Our starting design is a nanobody of 126 residues, set against a DUF2835 domain-containing protein.

The target sequence: MTEKYYWFTLHISYADYQQNYYGKGYFNVVVRTDDGIRVSFPAGRLLPFVTGSGIHGRFRLTTDANDRFLRLEQVHAVSGHNHS

The starting nanobody: QVQLQESGGGLVAAGGSLRLSCAASGNTDSILAMGWYRQAPGKERELVASITSRGYTFYADSVKGRFTISRDNAKNTVYLAMASLKPEDTAVYYCAALAPDDDDGDGDGLGGWHYWGQGTQVTVSS

This is the structural model for those sequences.
Amino acid sequence: MTEKYYWFTLHISYADYQQNYYGKGYFNVVVRTDDGIRVSFPAGRLLPFVTGSGIHGRFRLTTDANDRFLRLEQVHAVSGHNHS
Amino acid sequence: QVQLQESGGGLVAAGGSLRLSCAASGNTDSILAMGWYRQAPGKERELVASITSRGYTFYADSVKGRFTISRDNAKNTVYLAMASLKPEDTAVYYCAALAPDDDDGDGDGLGGWHYWGQGTQVTVSS
């Protein structure tokens, strides 16, 4: 029942996504979260968010307590401090 | 559930062409992307190509310009047209499908893909 959440922002062009994440055959991507740590998740999980301009927006990665991937969601802006 | 069935593999001379097919059945309305992977003897499985439900395509550098992924939405079928084949393309080719996130699912198919076919052998003779 323990879920962990990681927030990050991506701005990746279509060409860069093609070349860096799929063209080279990598199975995982590594991103730096808002908290400054690095997290990794399966690269294919970005495919639902691809448009003609690439991948742009904020995302929440949900893992279990052992950092096993559960889901990836595109989210609206999340401030650096909780104010709600 | 989604089931994937590959076909079209075989033996072909170097410089030749093949077309692989992957037919999806079951709960196919949820499929967000499909792709092709391959595994040569003694090597790790590698990405070949993928296509999203909206038609965006991606290719490994090793096949770019020679292979074309396409989709027939009416038949829930994805194709991999392979041209200018080389002996290094020899591998078992696997179809994979991506579905919406599992809320509490096992989530960890290779590369994040939920469903996999059993594979089809492609052998390119020199």
């Amino acid at each position: 029942m323990t879920e962990k959440y990681y927030w990050f922002t991506l701005h990746i062009s279509y060409a860069d996504y093609q070349q860096n994440y799929y063209g080279k055959g990598y199975f995982n991507v590594v991103v730096r979260t808002d908290d400054g740590i690095r997290v990794s998740f399966p690269a294919g999980r970005l495919l639902p968010f691809v448009t003609g301009s690439g991948i742009h927006g904020r995302f929440r990665l949900t893992t279990d307590a052992n950092d096993r991937f559960l889901r990836l969601e595109q989210v609206h802006a999340v401030s650096g401090h909780n104010h709600s | 559930q989604v089931q994937l069935q590959e076909s079209g593999g075989g033996l072909v001379a170097a410089g030749g062409s093949l077309r692989l097919s992957c037919a999806a059945s079951g709960n196919t309305d949820s499929i967000l992307a499909m792709g092709w992977y391959r595994q040569a003897p003694g090597k790790e499985r590698e990405l070949v190509a993928s296509i999203t439900s909206r038609g965006y395509t991606f290719y490994a550098d090793s096949v770019k310009g020679r292979f074309t992924i396409s989709r027939d939405n009416a038949k829930n079928t994805v194709y991999l047209a392979m041209a200018s084949l080389k002996p290094e393309d020899t591998a078992v080719y696997y179809c994979a499908a991506l579905a919406p996130d599992d809320d509490d699912g096992d989530g960890d198919g290779l590369g994040g893909w939920h469903y996999w076919g059993q594979g089809t052998q492609v052998t390119v003779s020199s």

Every structure here is computed, and every effect comes from comparing how a prediction model rates the interfaces, with nothing measured. Numbering runs sequentially along each chain, without an antibody scheme.

The nanobody sits mainly on its second and third binding loops, CDR2 and CDR3. In CDR2, its F58 lies among the target's Y14, Y17, Q18, Y22, L47 and V50, while its Y56 rests against Y14 and the target loop from V50 to G52. In CDR3, its D101 and H114 both meet the target's R45. The binder's L32, A33, T52, L98 and W113 gather around the target's L47 and P48.

## Step 1: positions 50, 58 and 98

We begin with S to F at position 50, F to L at 58 and L to P at 98. For these mutations, the model expects binding to fall steeply. The binder's S50 only grazes the target's Y22 and L47, F58 fills the aromatic patch beside them, and L98 leans on R45 and P48. The variant has no reliable pose. A ring at 50 may crowd the interface, or proline may distort CDR3.

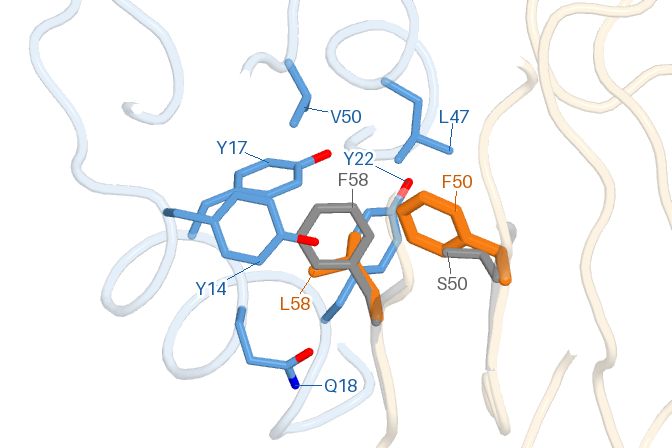
F to L at 58 and S to F at 50, overlaid on the earlier pose near Y14, Y17 and Y22, with old side chains gray, new ones orange and target residues blue. The close-ups each come from a single predicted structure, whose polar contacts are dashed; the description keeps to bonds found in a majority of the models.

## Step 2: positions 56, 106 and 108

Back on the starting design, we make Y to K at position 56, D to E at 106 and D to S at 108. Predicted affinity turns out far lower, and the model cannot place the binder confidently. Both aspartates only brush the target's R68, whereas Y56 packs broadly and hydrogen-bonds to the target's G52 backbone. Trading that ring for a flexible, charged chain seems the likelier cost.

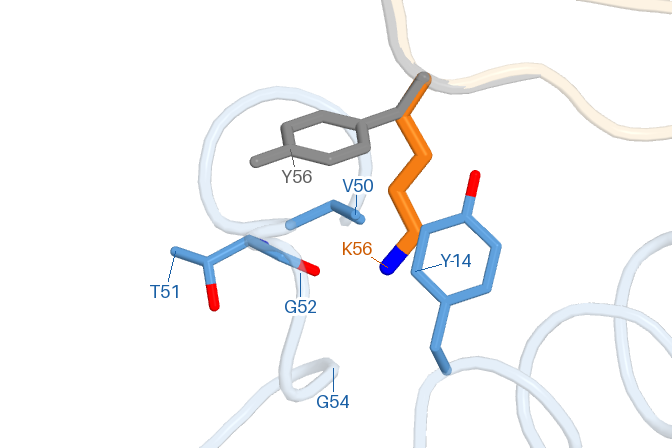
Y to K at 56, overlaid on the earlier pose beside the target's Y14, V50, T51 and G52.

## Step 3: positions 99, 100 and 102

Next come A to T at position 99, P to F at 100 and D to A at 102. Benchmarked against the starting design, this variant ranks higher for predicted binding. Positions 99 and 100 make no lasting target contact before or after. At 102, aspartate hardly reaches the target's R71, while alanine packs against it. Arginine has a hydrocarbon stem that can suit a small nonpolar neighbour, though losing the proline might also reshape the loop. We carry all three mutations forward.

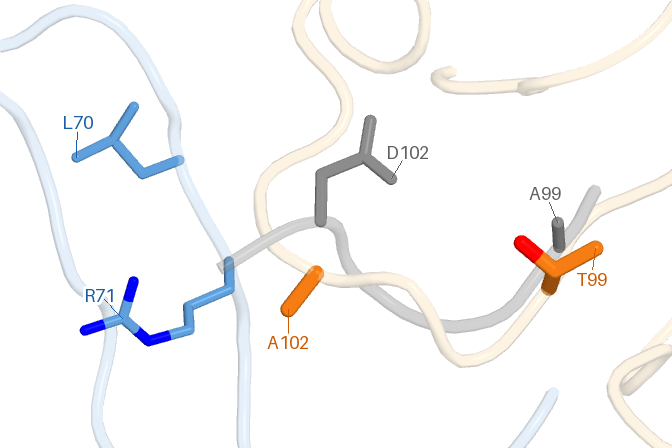
D to A at 102 and A to T at 99, with the target's L70 and R71.

## Step 4: positions 56, 109 and 110

The binder bearing Y to N at position 56, G to Q at 109 and L to F at 110 is predicted to engage the target far less tightly than the best design so far. No dependable pose emerges. Asparagine can hydrogen-bond, but probably cannot cover the target's V50 to G52 as tyrosine does. The binder's L110 also had a contact to lose, with the target's F27, while G109 had no stable partner.

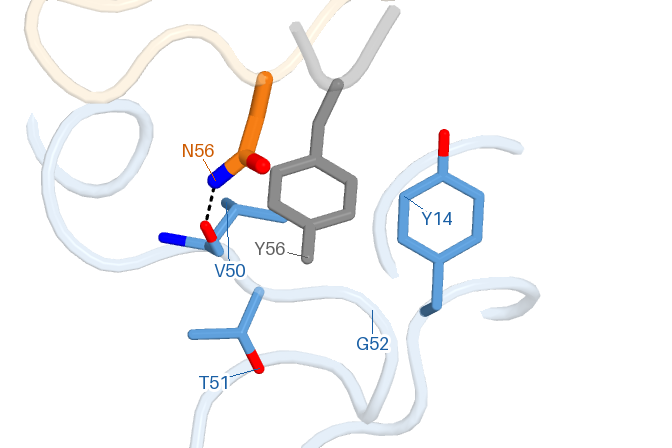
Y to N at 56, with the target's Y14, V50, T51 and G52.

## Step 5: positions 56, 59 and 110

The variant with Y to Q at position 56, Y to H at 59 and L to I at 110 shows much poorer predicted binding, and its placement is uncertain. The binder's Y59 holds the target's Q18 through its backbone, which histidine could also do, and isoleucine keeps a greasy side chain for the target's F27. So I suspect the lost ring at 56 most.

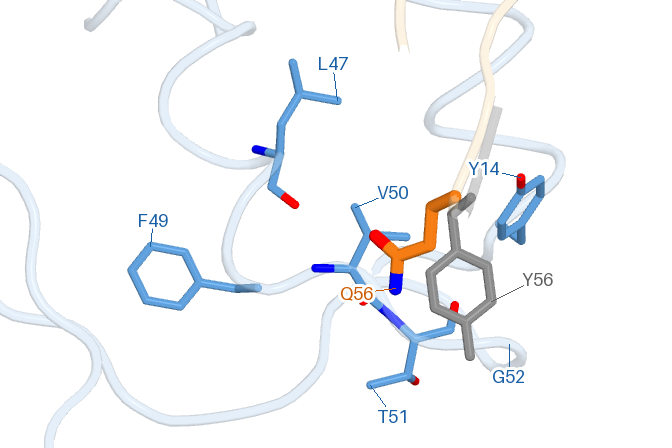
Y to Q at 56, overlaid on the earlier pose near the target's Y14 and V50 to G52.

## Step 6: positions 50, 107 and 109

So here's the deal with S to F at position 50, G to S at 107 and G to R at 109: the variant is predicted to bind far worse. No convincing pose is found. In the best design so far, S50 packs against the target's Y22 and hydrogen-bonds to it. Phenylalanine has no hydroxyl and needs much more room. The glycines contribute little contact, but may give CDR3 flexibility it needs.

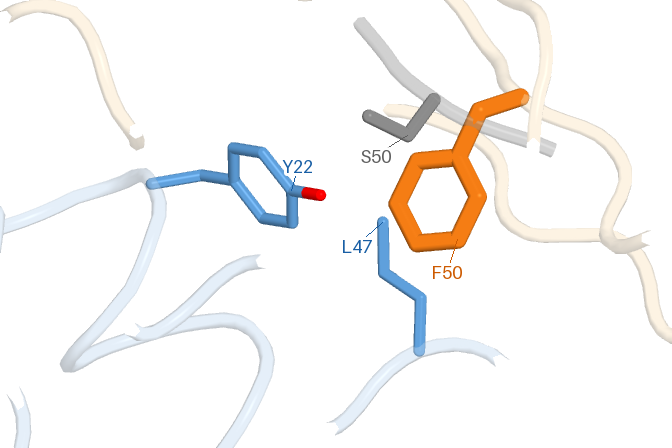
S to F at 50, with the target's Y22 and L47.

## Step 7: positions 58, 98 and 102

For F to L at position 58, L to I at 98 and A to S at 102, the model expects binding to hold about level. Yet the pose shifts. L58 keeps the target's Y14, Y17, Y22 and V50, lets go of Q18 and L47, and adds a backbone hydrogen bond to Y22. I98 trades the target's P48 for G44 and L47, and S102 moves from R71 to F69 and L70. Meanwhile the binder's Y56 and T57 lose the target's Y14. Gains and losses appear to cancel, and we keep the step 3 design.

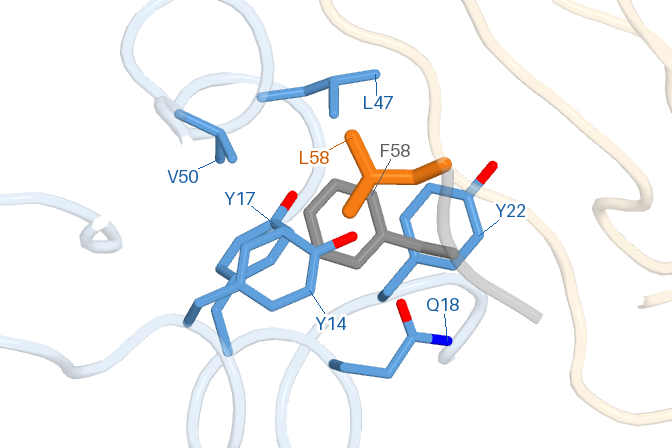
F to L at 58, among the target's Y14, Y17, Q18, Y22, L47 and V50.

## Step 8: positions 56, 102 and 103

After Y to H at position 56, A to Y at 102 and D to W at 103, computed affinity turns out much lower. The model settles on no pose. Histidine offers the target's V50 to G52 loop a smaller, more polar ring. The other mutations put bulky aromatics where A102 touches the target's R71 and D103 skims L70 and R71, so crowding is also plausible.

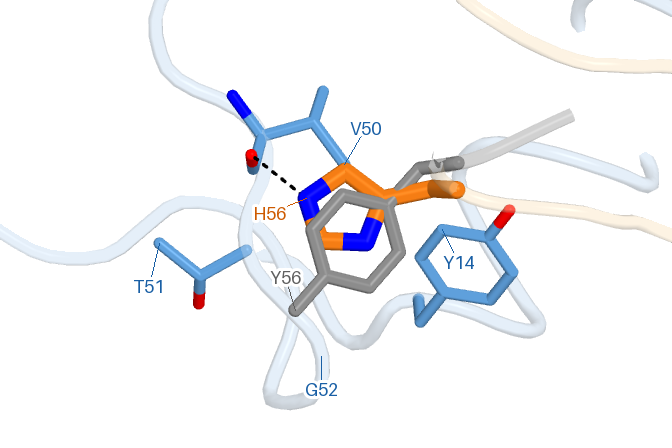
Y to H at 56, with the target's Y14, V50, T51 and G52.

## Step 9: positions 56, 100 and 108

Now we make Y to T at position 56, F to R at 100 and D to N at 108. Against the best design so far, the variant ranks far lower for predicted binding, without a trustworthy pose. Of the old residues, only Y56 holds the target steadily, and threonine lacks its reach. The other mutations also make CDR3 more positive near the target's arginines, which may hurt.

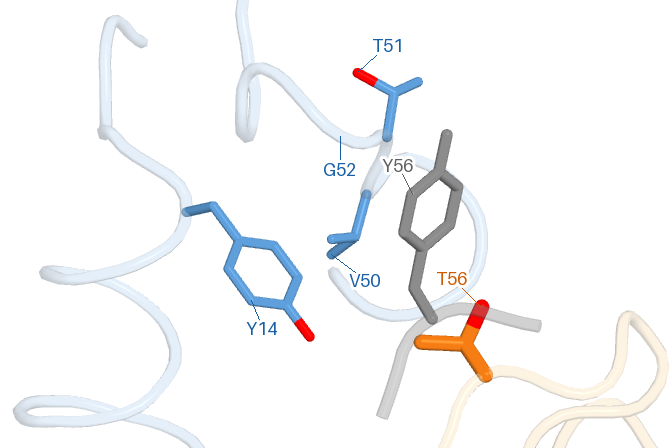
Y to T at 56, with the target's Y14, V50, T51 and G52.

## Step 10: positions 56, 110 and 111

With Y to V at position 56, L to M at 110 and G to N at 111, the binder is expected to hold the target far less tightly. Its position is unresolved. Valine is hydrophobic but cannot reproduce tyrosine's hydrogen bond to the target's G52. Methionine changes the side chain meeting the target's F27, and asparagine adds bulk where glycine just clears P42, G44 and R45.

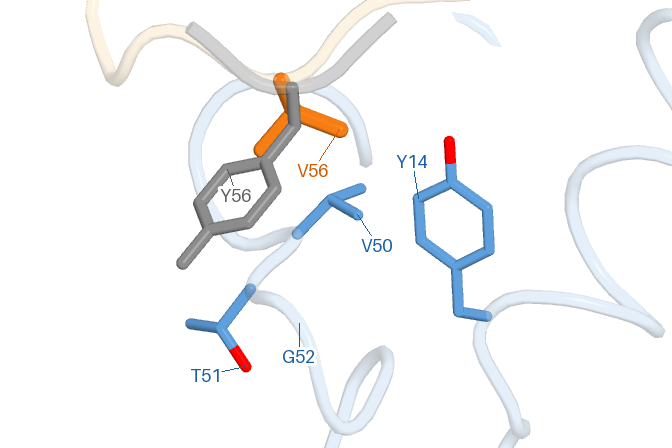
Y to V at 56, with the target's Y14, V50, T51 and G52.

## Step 11: positions 50, 58 and 111

The variant carrying S to D at position 50, F to Y at 58 and G to S at 111 shows far poorer modelled binding, with no credible pose. It puts a charge where serine meets the target's Y22, a hydroxyl into the largely nonpolar patch around the binder's F58, and a side chain near the target's G44. Burying polar groups is costly, which may be the trouble.

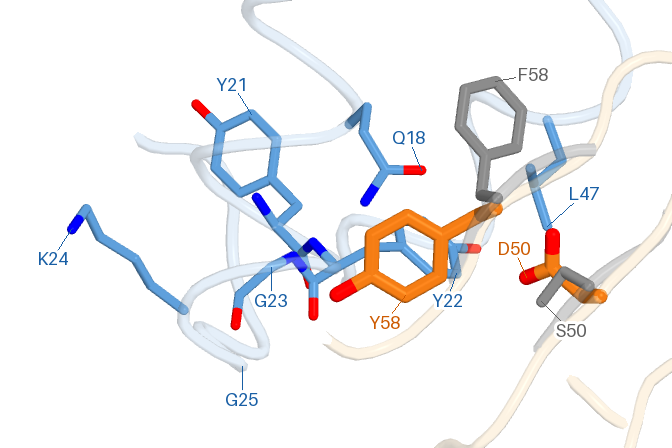
F to Y at 58 and S to D at 50, overlaid on the earlier pose near the target's Q18, Y22 and L47.

## Step 12: positions 58, 98 and 114

Here's the deal with F to L at position 58, L to I at 98 and H to D at 114: the variant is predicted to bind better. The pose shifts, and L58 makes the contacts we saw in step 7. I98 leaves the target's R45 to sit on L47 and P48. Where H114 hydrogen-bonded to that arginine, D114 forms a salt bridge. Elsewhere, the binder's F100 reaches the target's R71 and S50 adds a backbone bond to Y22, while Y56 loses Y14 and G52.

The salt bridge is a tempting explanation, since step 7 shares the other two mutations and only breaks even. But that variant also changes position 102, so the comparison isn't clean. This becomes the best design so far.

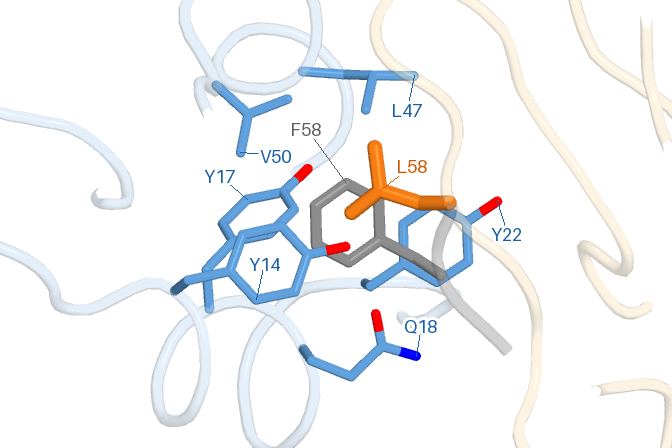
F to L at 58, with the target's Y14, Y17, Q18, Y22, L47 and V50.

## Step 13: positions 32, 56 and 59

For L to I at position 32, Y to V at 56 and Y to V at 59, the model expects binding to drop sharply. We do get a pose. I32 keeps the target's P48, V59 keeps the backbone bond to Q18, and position 56 switches from T51 to V50. However, the binder's A33 loses the target's L47, and I98 slips from L47 and P48 to G44. That loosened hydrophobic packing may explain the drop.

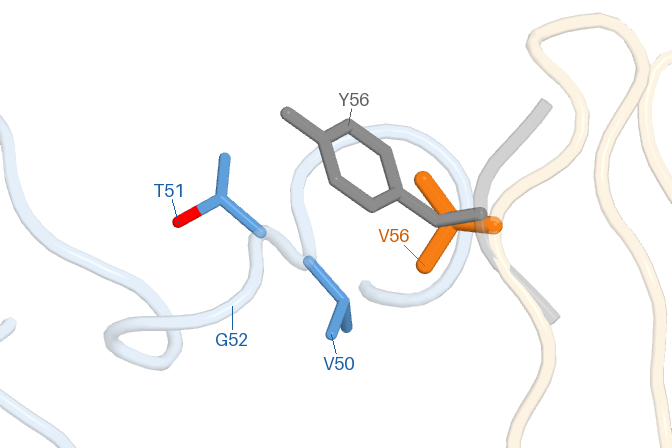
Y to V at 56, with the target's V50, T51 and G52.

## Step 14: positions 50, 59 and 110

Following S to D at position 50, Y to R at 59 and L to F at 110, predicted affinity turns out lower. D50 keeps the hydrogen bonds to the target's Y22 and now touches L47, and R59 still holds Q18. Position 110 loses a faint contact with the target's G25, and the binder's I98 comes off P48. A charge against the target's leucine may be unfavorable, but the contacts give no clear answer.

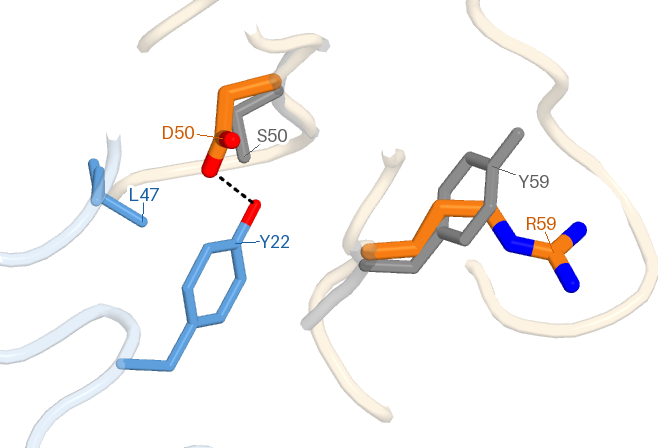
S to D at 50 and Y to R at 59, with the target's Y22 and L47.

## Step 15: positions 32, 56 and 99

We turn to L to W at position 32, Y to T at 56 and T to Q at 99. Beside the best design so far, this variant ranks far lower for computed binding and has no firm pose. Tryptophan may be too large where leucine meets the target's P48, and threonine may fall short of T51. The binder's T99 had only a glancing contact with R45.

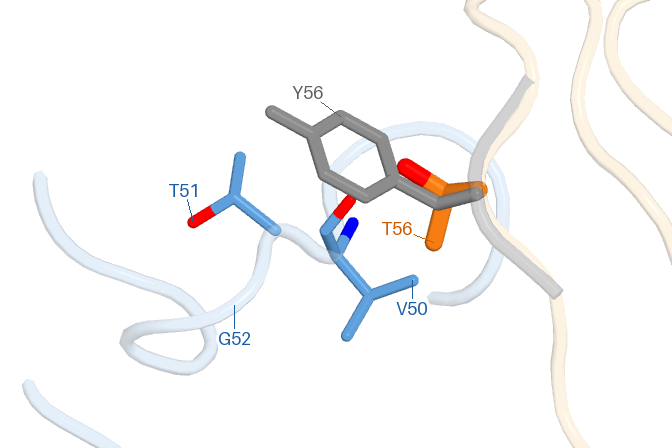
Y to T at 56, overlaid on the earlier pose beside the target's V50, T51 and G52.

## Step 16: positions 52, 59 and 112

The binder bearing T to L at position 52, Y to F at 59 and G to Q at 112 is predicted to grip much less tightly. The model cannot dock it confidently. Phenylalanine could preserve the backbone bond to the target's Q18. Added bulk seems likelier to matter, since T52 already touches the target's L47 and G112 passes close to P42 and R45.

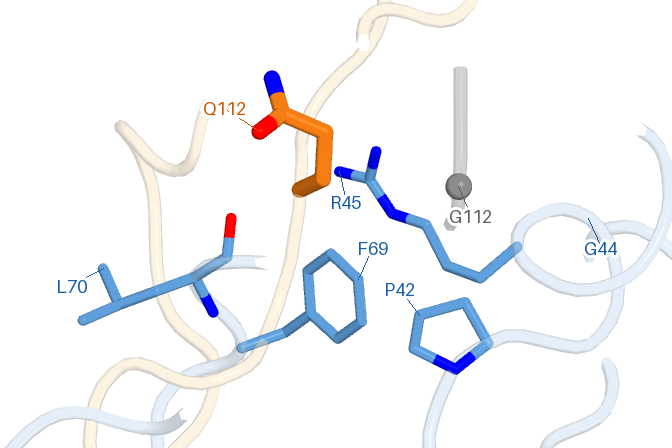
G to Q at 112, overlaid on the earlier pose near the target's P42, G44 and R45.

## Step 17: positions 57, 100 and 114

The variant with T to W at position 57, F to E at 100 and D to Y at 114 shows much weaker predicted binding, and no pose is secure. Tyrosine cannot form the salt bridge to the target's R45. Glutamate replaces a ring lying on the target's R71 and E73, risking repulsion from the latter. Tryptophan adds bulk where threonine scarcely meets Y14. Any of these could contribute.

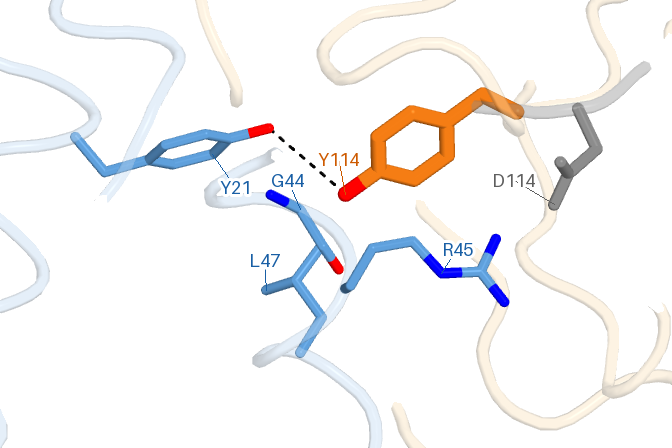
D to Y at 114, with the target's Y21, G44, R45 and L47.

## Step 18: positions 33, 56 and 112

And the deal with A to S at position 33, Y to F at 56 and G to V at 112? The variant is predicted to bind far worse, with its pose in doubt. Serine brings a hydroxyl to the target's nonpolar L47, and valine may crowd P42 and R45. Phenylalanine keeps the ring that meets the target's T51, so we can't conclude that tyrosine's hydroxyl is essential.

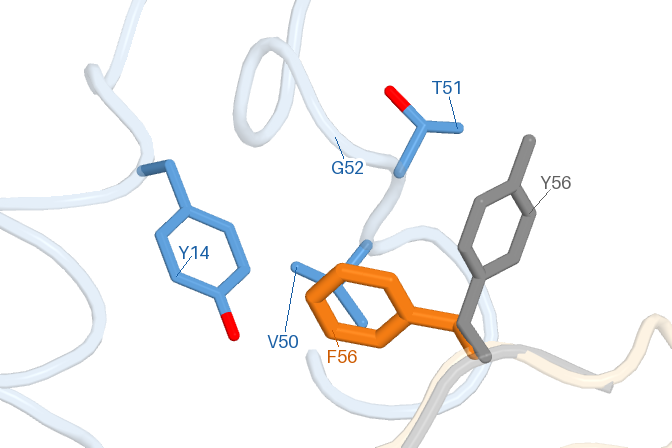
Y to F at 56, overlaid on the earlier pose near the target's Y14, V50, T51 and G52.

## What the target wants

The best design overall comes from step 12 and includes the mutations of step 3. Its modelled interface is confident, and its predicted binding is far better than at the start.

The final nanobody: QVQLQESGGGLVAAGGSLRLSCAASGNTDSILAMGWYRQAPGKERELVASITSRGYTLYADSVKGRFTISRDNAKNTVYLAMASLKPEDTAVYYCAAITFDADDGDGDGLGGWDYWGQGTQVTVSS

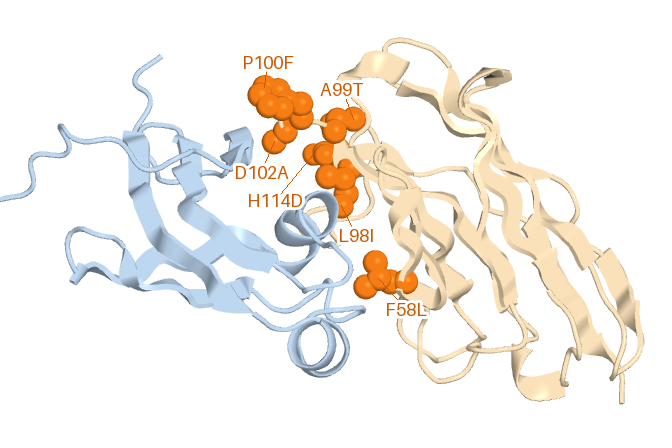
The final complex, with the target pale blue, the binder pale orange and the side chains that differ from the start as orange spheres.

Because mutations always came in groups, these lessons are inferences. The predictions favor a hydrophobic side chain at binder position 58, leucine or phenylalanine, against the target's Y14, Y17, Y22 and V50, with a small serine at 50 bonding to Y22. They favor close packing on the target's L47 and P48, supplied by the binder's L32, A33, T52, I98 and W113.

Along the target's arginines, they favor acids alongside nonpolar packing. The binder's D114 pairs with R45, D101 with R71 and D104 with R68, while F100 lies on R71 and E73 and a small A102 fits against F69 and L70.

They also favor keeping Y56, since every variant replacing it fares far worse, although its final contact is only with the target's T51. What they argue against is bulk or charge at 50, large rings at 32 or 102, and added side chains on the CDR3 glycines, especially 111 and 112.